# Designing an antibody Fv against a DUF7718 domain-containing protein

The target is an archaeal DUF7718 domain-containing protein, or possibly one domain of it: MGMKEIYVKDLDLGHKRRLIKKLYKVKKSKEYPIGLKFCIQYLYQRNDEWLEIVRIDNYLHQNKPGTHIHLFNKEQVKREELTFKEAEIRAEETAEKIIGFLEGEKNGKD

The starting Fv, with its heavy (HC) and light (LC) chains each numbered sequentially: VH: EVQLVQSGAEVKKPGSSVKVSCKASGGTLSLKDFSWVRQAPGQGLEWMGGYFQTLNILNYAQKFQGRVTITADESTSTAYMELSSLRSEDTAVYYCARIGRVESEKTGFVKFLLDYWGQGTLVTVSS VL: DIQMTQSPSSLSASVGDRVTITCRASQSIDTDLNWYQQKPGKAPKLLIYDASTLQSGVPSRFSGSGSGTDFTLTISSLQPEDFATYYCQQELTLPFTFGQGTKLEIK

Here is the predicted structure of the unmutated complex.
Amino acid sequence: MGMKEIYVKDLDLGHKRRLIKKLYKVKKSKEYPIGLKFCIQYLYQRNDEWLEIVRIDNYLHQNKPGTHIHLFNKEQVKREELTFKEAEIRAEETAEKIIGFLEGEKNGKD
Amino acid sequence: EVQLVQSGAEVKKPGSSVKVSCKASGGTLSLKDFSWVRQAPGQGLEWMGGYFQTLNILNYAQKFQGRVTITADESTSTAYMELSSLRSEDTAVYYCARIGRVESEKTGFVKFLLDYWGQGTLVTVSS
Amino acid sequence: DIQMTQSPSSLSASVGDRVTITCRASQSIDTDLNWYQQKPGKAPKLLIYDASTLQSGVPSRFSGSGSGTDFTLTISSLQPEDFATYYCQQELTLPFTFGQGTKLEIK
């Protein structure tokens, strides 16, 4: 009686970018009030390695429900209430800022 | 009372495209989550794809991937399906159907179901 | 993708008969199974969802049962308006898929 995988999409966005979306049914509860569990990962390829730039999920962390934002090379998890749709938008926006910063360091002499 | 009203029948040549519309009418029903389902003459129902606007999920059956485009106009509560590179085997009635969401009383899981259907649009592909 | 197989493909029955139509999934779908009725020239109509829950307005002579891979639709006493084609449909995972249909005809 755990969770049911209803949707998994692994999208090649071009330009070394990849978006993975996962959606599960779970029992509606205080922890999952909409009955949905999800994970969105935005990846960027650098030096032939796929890096997880942003991951947004509503998985339980320390027994607390809610949406969590995981950023590249950060141990701290940010918390913000997001729907699955909002999480995708936020992941793209956040990841592009981080990627721009990473590539901007290479090109910052201009 | 509430209806999904589809655009009229079409006759198309092989290699062309068709775009079918589906609009909610007769009430306050918002067409946010929907599927397109087709039925060739004398054949069964075939799910083509769907758009869960509330989840921003667009999914196509593998058979139609690359030829079908499903879109919506939120301001008019209108769904669209465009099928390109038409062949004679694409002759069918095309239905739109709303994806409803309910909670199982037995298990507590969310359930998806096709609770409102359009009247169907016959698309005939012939040379 | 999850394949749905219905049996029989067609059957003939008389008014008053008890009819059973089966549906089998290629993998377990728990109770994520819907049934639809379609009359000639008409759009399908939702009859049953969650394997056994009747949609509002559906007569009590219709019932559904099963879980996992094997499901049945039963009509306890056929009425003239029940002669139609019946489809099962899984909603566990995308893409949604239908069975091939079972045509119920007048004997």

However plausible they look, all structures and binding effects here are predicted, not measured.

## Mutant 1: HC p.Asn59Trp and LC p.Asp30Asn

Our model estimates that HC p.Asn59Trp with LC p.Asp30Asn diminishes binding. In the starting design, HC Asn59 in CDR-H2 only grazes target Tyr7, while LC Asp30 in CDR-L1 rests against target Lys4 and forms a salt bridge with it. The mutant cannot be placed reliably on the target. Tryptophan may be too bulky, and asparagine gives up a complementary charge, but either swap could be responsible. The starting design remains the incumbent.

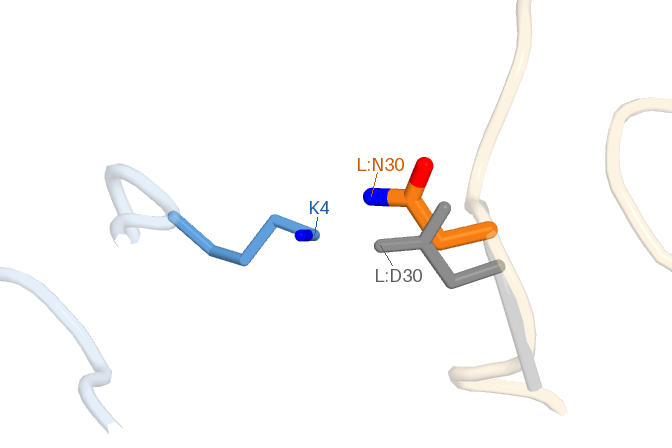
LC p.Asp30Asn beside target Lys4, with the old side chain in gray, the new one in orange and target residues in blue. Throughout, dashed lines are the polar contacts of just the one model drawn; a bond that most other predictions lack is treated as absent in the text.

## Mutant 2: HC p.Phe109Leu

HC p.Phe109Leu appears, in the prediction, to impair binding severely. Phe109 in CDR-H3 lies against target Lys4, Lys25, Val26 and Lys27, where the hydrocarbon stems of the lysines offer a surface for a flat ring. With leucine, no dependable binding arrangement emerges. Hydrophobicity alone is evidently insufficient, which suggests that the ring's size and shape matter. Phe109 stays.

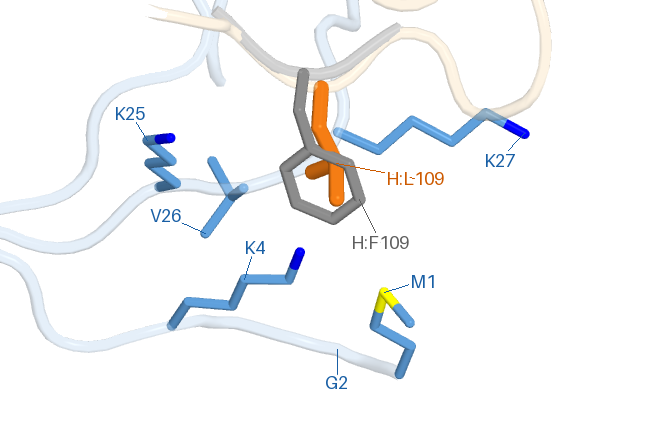
HC p.Phe109Leu with target Met1, Gly2, Lys4, Lys25, Val26 and Lys27.

## Mutant 3: HC p.Gly108Asn and LC p.Asp32Asn

For HC p.Gly108Asn with LC p.Asp32Asn, the predicted classification is roughly affinity-neutral. HC Gly108 in CDR-H3 makes a main-chain hydrogen bond with the backbone of target Lys28, and asparagine preserves it. LC Asp32 in CDR-L1 trades its salt bridges to target Lys4 and Lys25 for a hydrogen bond to Lys25.

HC Lys111 also no longer sits near the like charge of target Lys4, which may offset the weaker attraction. Neither swap is kept.

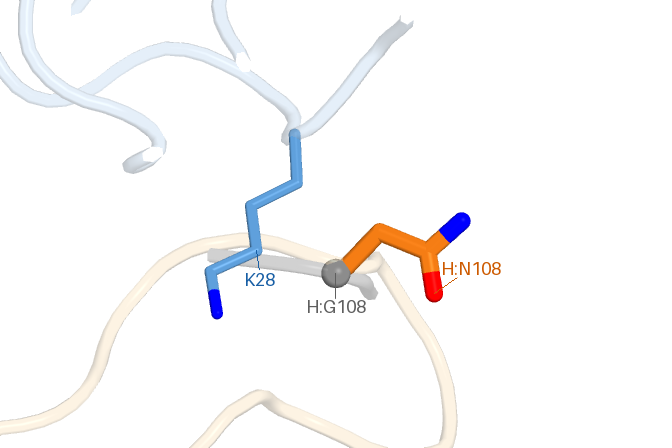
HC p.Gly108Asn beside target Lys28.

## Mutant 4: HC p.Asn59Arg

Our model estimates that HC p.Asn59Arg weakens binding. Asn59 makes only glancing contact with target Tyr7, yet arginine leaves the Fv without a trustworthy placement. That slight contact does not explain the loss, though a long, positive side chain may be awkward against this lysine-rich target. The incumbent stands.

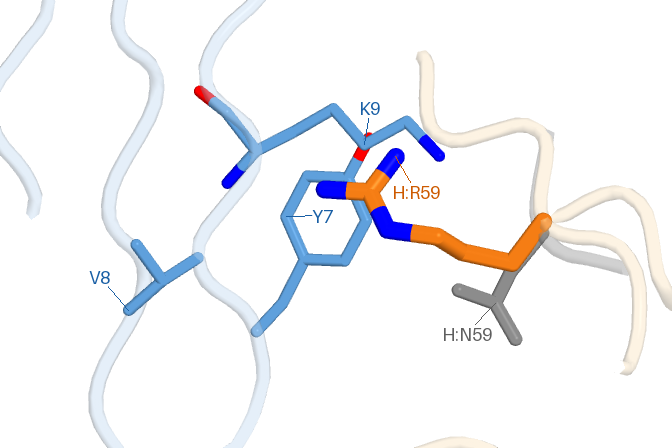
HC p.Asn59Arg, laid onto the earlier design's pose, with target Tyr7, Val8 and Lys9.

## Mutant 5: LC p.Leu92Ile

LC p.Leu92Ile appears to have little effect on predicted binding. Leu92 in CDR-L3 leans on target Lys4, and isoleucine does the same. The two are equally large and nonpolar, and this contact seems indifferent to where the side chain branches. Leucine is retained.

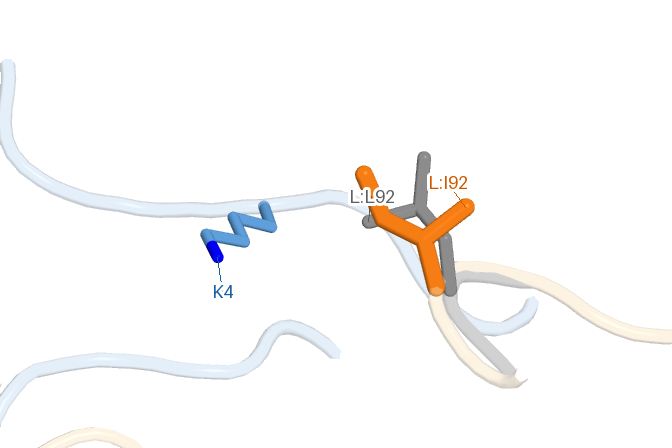
LC p.Leu92Ile beside target Lys4.

## Mutant 6: HC p.Val110Ile and LC p.Leu92Phe

The mutant carrying HC p.Val110Ile and LC p.Leu92Phe is classed as about affinity-neutral in the model. HC Val110 in CDR-H3 touches target Lys25 and hydrogen-bonds to it through the backbone. Isoleucine keeps both interactions and extends to target Lys28 and Leu36. LC Phe92 meets target Lys4 just as leucine does.

Elsewhere, LC Thr93 gains a hydrogen bond to the backbone of target Glu5, and HC Lys111 is no longer close to target Lys25. These changes look favorable but bring no clear gain, so added contacts alone are a poor guide. Neither swap is carried forward.

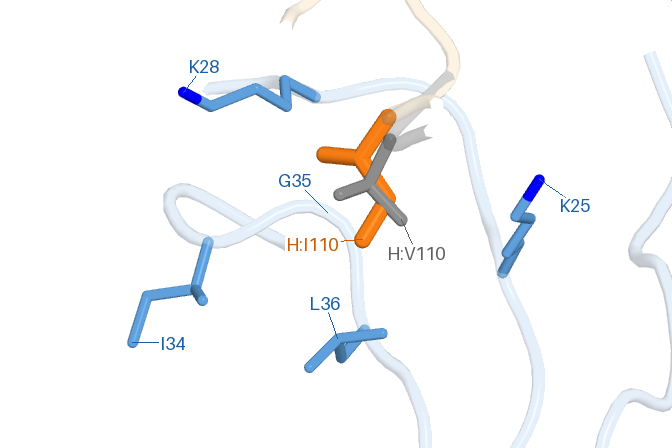
HC p.Val110Ile with target Lys25, Lys28, Ile34, Gly35 and Leu36.

## Mutant 7: LC p.Asp32Trp

Our model estimates that LC p.Asp32Trp greatly diminishes binding. Asp32 pairs with both target Lys4 and Lys25, and with tryptophan there is no convincing complex. Uncharged asparagine is tolerated here in mutant 3, albeit alongside another swap, so lost charge is probably not the whole cause. A large indole more likely crowds a spot suited to a small polar group. Asp32 stays.

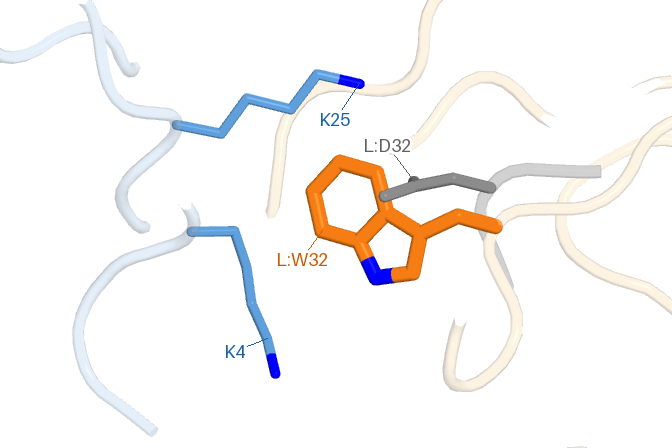
LC p.Asp32Trp with target Lys4 and Lys25.

## Mutant 8: HC p.Leu55Phe

HC p.Leu55Phe appears to improve predicted binding. Leu55 in CDR-H2 packs only against target Phe84, whereas phenylalanine also reaches target Leu23, Ile34, Leu36 and Phe38. The larger ring seems to fill a hydrophobic patch that leucine leaves partly uncovered.

Its neighbors adjust: HC Asn56 gains a backbone hydrogen bond to target Lys21, and HC Ile57 exchanges target Phe84 for Leu23 and Phe38. LC Asp30 and Leu92 lose their packing against target Lys4, a cost apparently outweighed. This mutant becomes the incumbent.

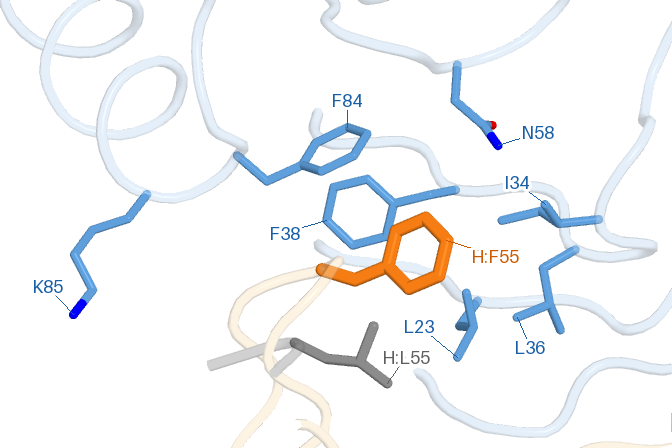
HC p.Leu55Phe with target Leu23, Ile34, Leu36, Phe38, Asn58, Phe84 and Lys85.

## Mutant 9: HC p.Glu103Ser and LC p.Thr93Ala

For HC p.Glu103Ser with LC p.Thr93Ala, the computed classification is strongly affinity-reducing. HC Glu103 in CDR-H3 lies along target Lys28 and forms a salt bridge that short, neutral serine cannot supply. LC Thr93 in CDR-L3 only brushes target Glu5 and Ile6 in the incumbent. The mutant's position on the target is unresolved. The missing acid is the likelier cause, though this pairing cannot separate the swaps. Both are dropped.

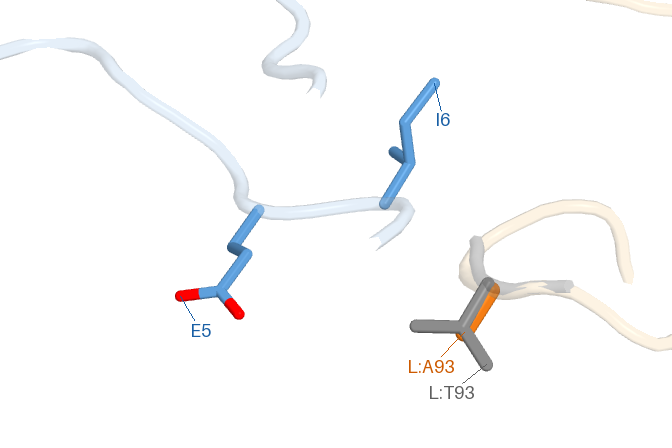
LC p.Thr93Ala, laid onto the earlier design's pose, with target Glu5 and Ile6.

## Mutant 10: HC p.Leu58Val and HC p.Glu103Asp

Our model estimates that HC p.Leu58Val with HC p.Glu103Asp boosts binding. Position 58 in CDR-H2 skims target Tyr7 with either side chain. Asp103 keeps glutamate's packing and salt bridge with target Lys28.

The contacts are thus unchanged and do not explain the gain. A shorter acid may lose less freedom on pairing with lysine, or valine may suit its loop better, but neither swap can be credited alone. Both enter the incumbent, joining HC Phe55.

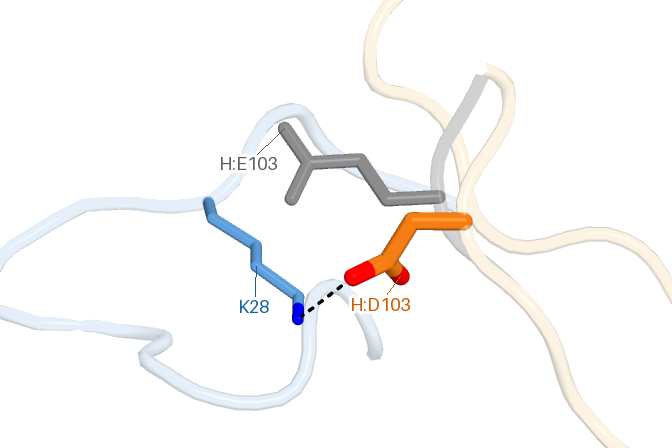
HC p.Glu103Asp beside target Lys28.

## Mutant 11: HC p.Phe109Thr

HC p.Phe109Thr appears to impair modelled binding severely. The ring still spans target Lys4, Lys25, Val26 and Lys27 in the incumbent, and small, polar threonine yields no credible docked structure. Leucine and threonine differ in polarity but both lack a broad aromatic face, which is probably what this surface needs. The incumbent is unchanged.

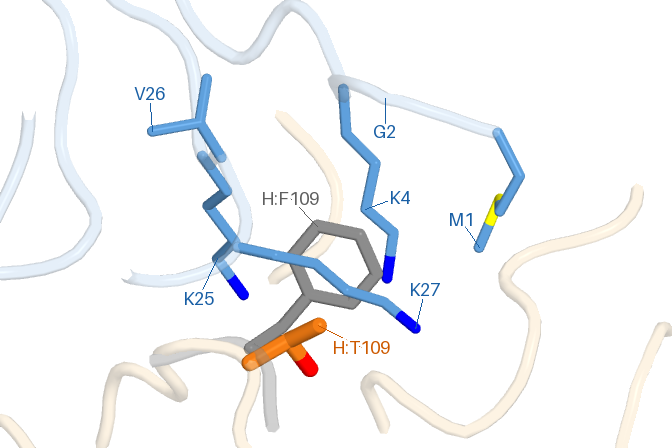
HC p.Phe109Thr, laid onto the earlier design's pose, with target Met1, Gly2, Lys4, Lys25, Val26 and Lys27.

## Mutant 12: HC p.Val110Met

The HC p.Val110Met mutant is classed as affinity-enhancing by the prediction. In the incumbent, Val110 packs against target Lys25 and Leu36. Methionine keeps the Leu36 contact and the backbone hydrogen bond to Lys25, but no longer packs against that lysine.

The wider interface shifts too. HC Gln53 recovers a backbone hydrogen bond to target Lys85, framework HC Glu74 gains a salt bridge to the same lysine, and HC Gly108 regains its main-chain bond with target Lys28. HC Phe55 and Ile57 lose target Phe38, and Ile57 also leaves target Leu23. Flexible, unbranched methionine may let the Fv settle in a way that β-branched valine and isoleucine do not. The swap joins the incumbent.

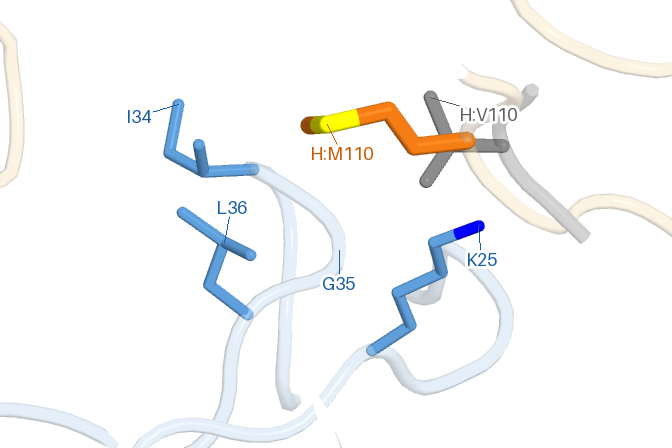
HC p.Val110Met with target Lys25, Ile34, Gly35 and Leu36.

## Mutant 13: HC p.Asp103Ala

Our model estimates that HC p.Asp103Ala sharply diminishes binding. The packing and salt bridge with target Lys28 disappear, and the Fv adopts a different pose in which Ala103 merely grazes target Gln76. This swap isolates the position, unlike mutant 9. Glutamate and aspartate both support the original pose, while the serine and alanine mutants do not, suggesting that the negative charge helps hold the Fv in place. Asp103 stays.

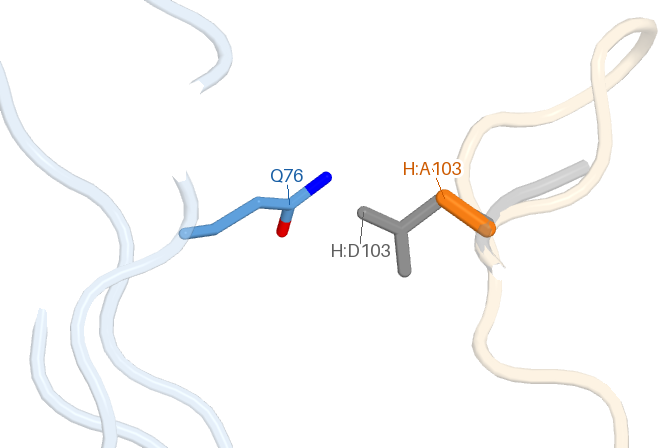
HC p.Asp103Ala near target Gln76, with the old binder laid onto the new pose.

## Mutant 14: HC p.Asn59Asp

HC p.Asn59Asp appears to impair binding in the model. Asn59 has no consistent target contact in the incumbent, whereas aspartate forms a salt bridge with target Lys9. LC Asp30 regains packing against target Lys4, but HC Glu74 loses its salt bridge to target Lys85, so one ion pair comes at the expense of another.

Mutants with tryptophan, arginine and aspartate here all fare worse, the first with an accompanying swap. Asparagine may support the loop's shape, though the contacts do not establish this. The swap is discarded.

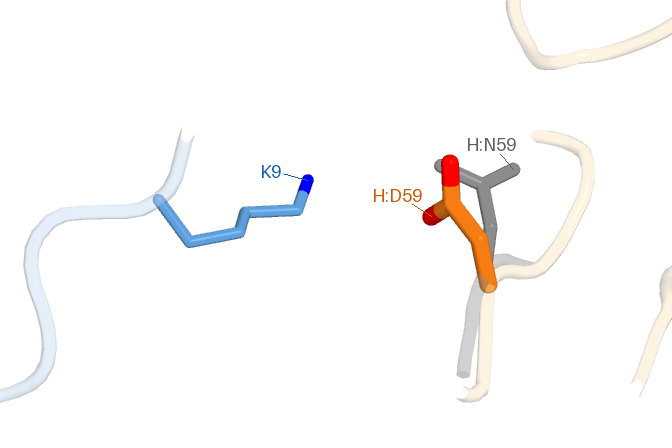
HC p.Asn59Asp beside target Lys9.

## The final design and what the target wants

The best design is mutant 12, carrying HC p.Leu55Phe, p.Leu58Val, p.Glu103Asp and p.Val110Met with an unchanged LC. It is predicted to bind far better than the start, and its interface is modelled with confidence.

Final sequence: VH: EVQLVQSGAEVKKPGSSVKVSCKASGGTLSLKDFSWVRQAPGQGLEWMGGYFQTFNIVNYAQKFQGRVTITADESTSTAYMELSSLRSEDTAVYYCARIGRVDSEKTGFMKFLLDYWGQGTLVTVSS VL: DIQMTQSPSSLSASVGDRVTITCRASQSIDTDLNWYQQKPGKAPKLLIYDASTLQSGVPSRFSGSGSGTDFTLTISSLQPEDFATYYCQQELTLPFTFGQGTKLEIK

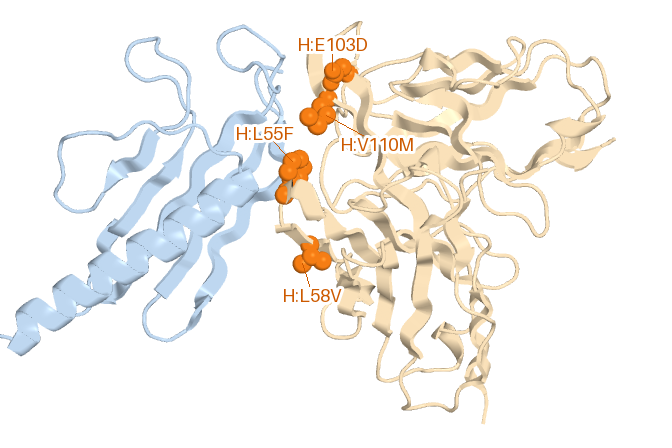
The final complex, with the target in pale blue, the binder in pale orange and side chains that differ from the start as orange spheres.

The predictions favor aromatic rings at HC 55, against target Leu23, Leu36 and Phe84, and at HC 109, across target Lys4 and Lys25 to Lys27. At HC 110 they favor flexible, nonpolar methionine beside target Leu36. HC Ile57 on target Tyr7 and HC Phe112 on target Ile6 and Lys25 add packing, though neither is varied here.

They also favor acids facing the target's lysines, most clearly at HC 103 opposite Lys28. In the final model, LC Asp30 and Asp32 pair with target Lys4, LC Glu91 with Lys25, and HC Glu74 with Lys85. Hydrogen bonds from HC Gln53, Asn56, Gly108 and Met110 complete the interface, while LC 92 seems to accept various hydrophobic side chains.

The predictions argue against removing the ring at HC 109, neutralizing HC 103, putting bulk at LC 32 or replacing HC Asn59, even when the replacement offers a new salt bridge.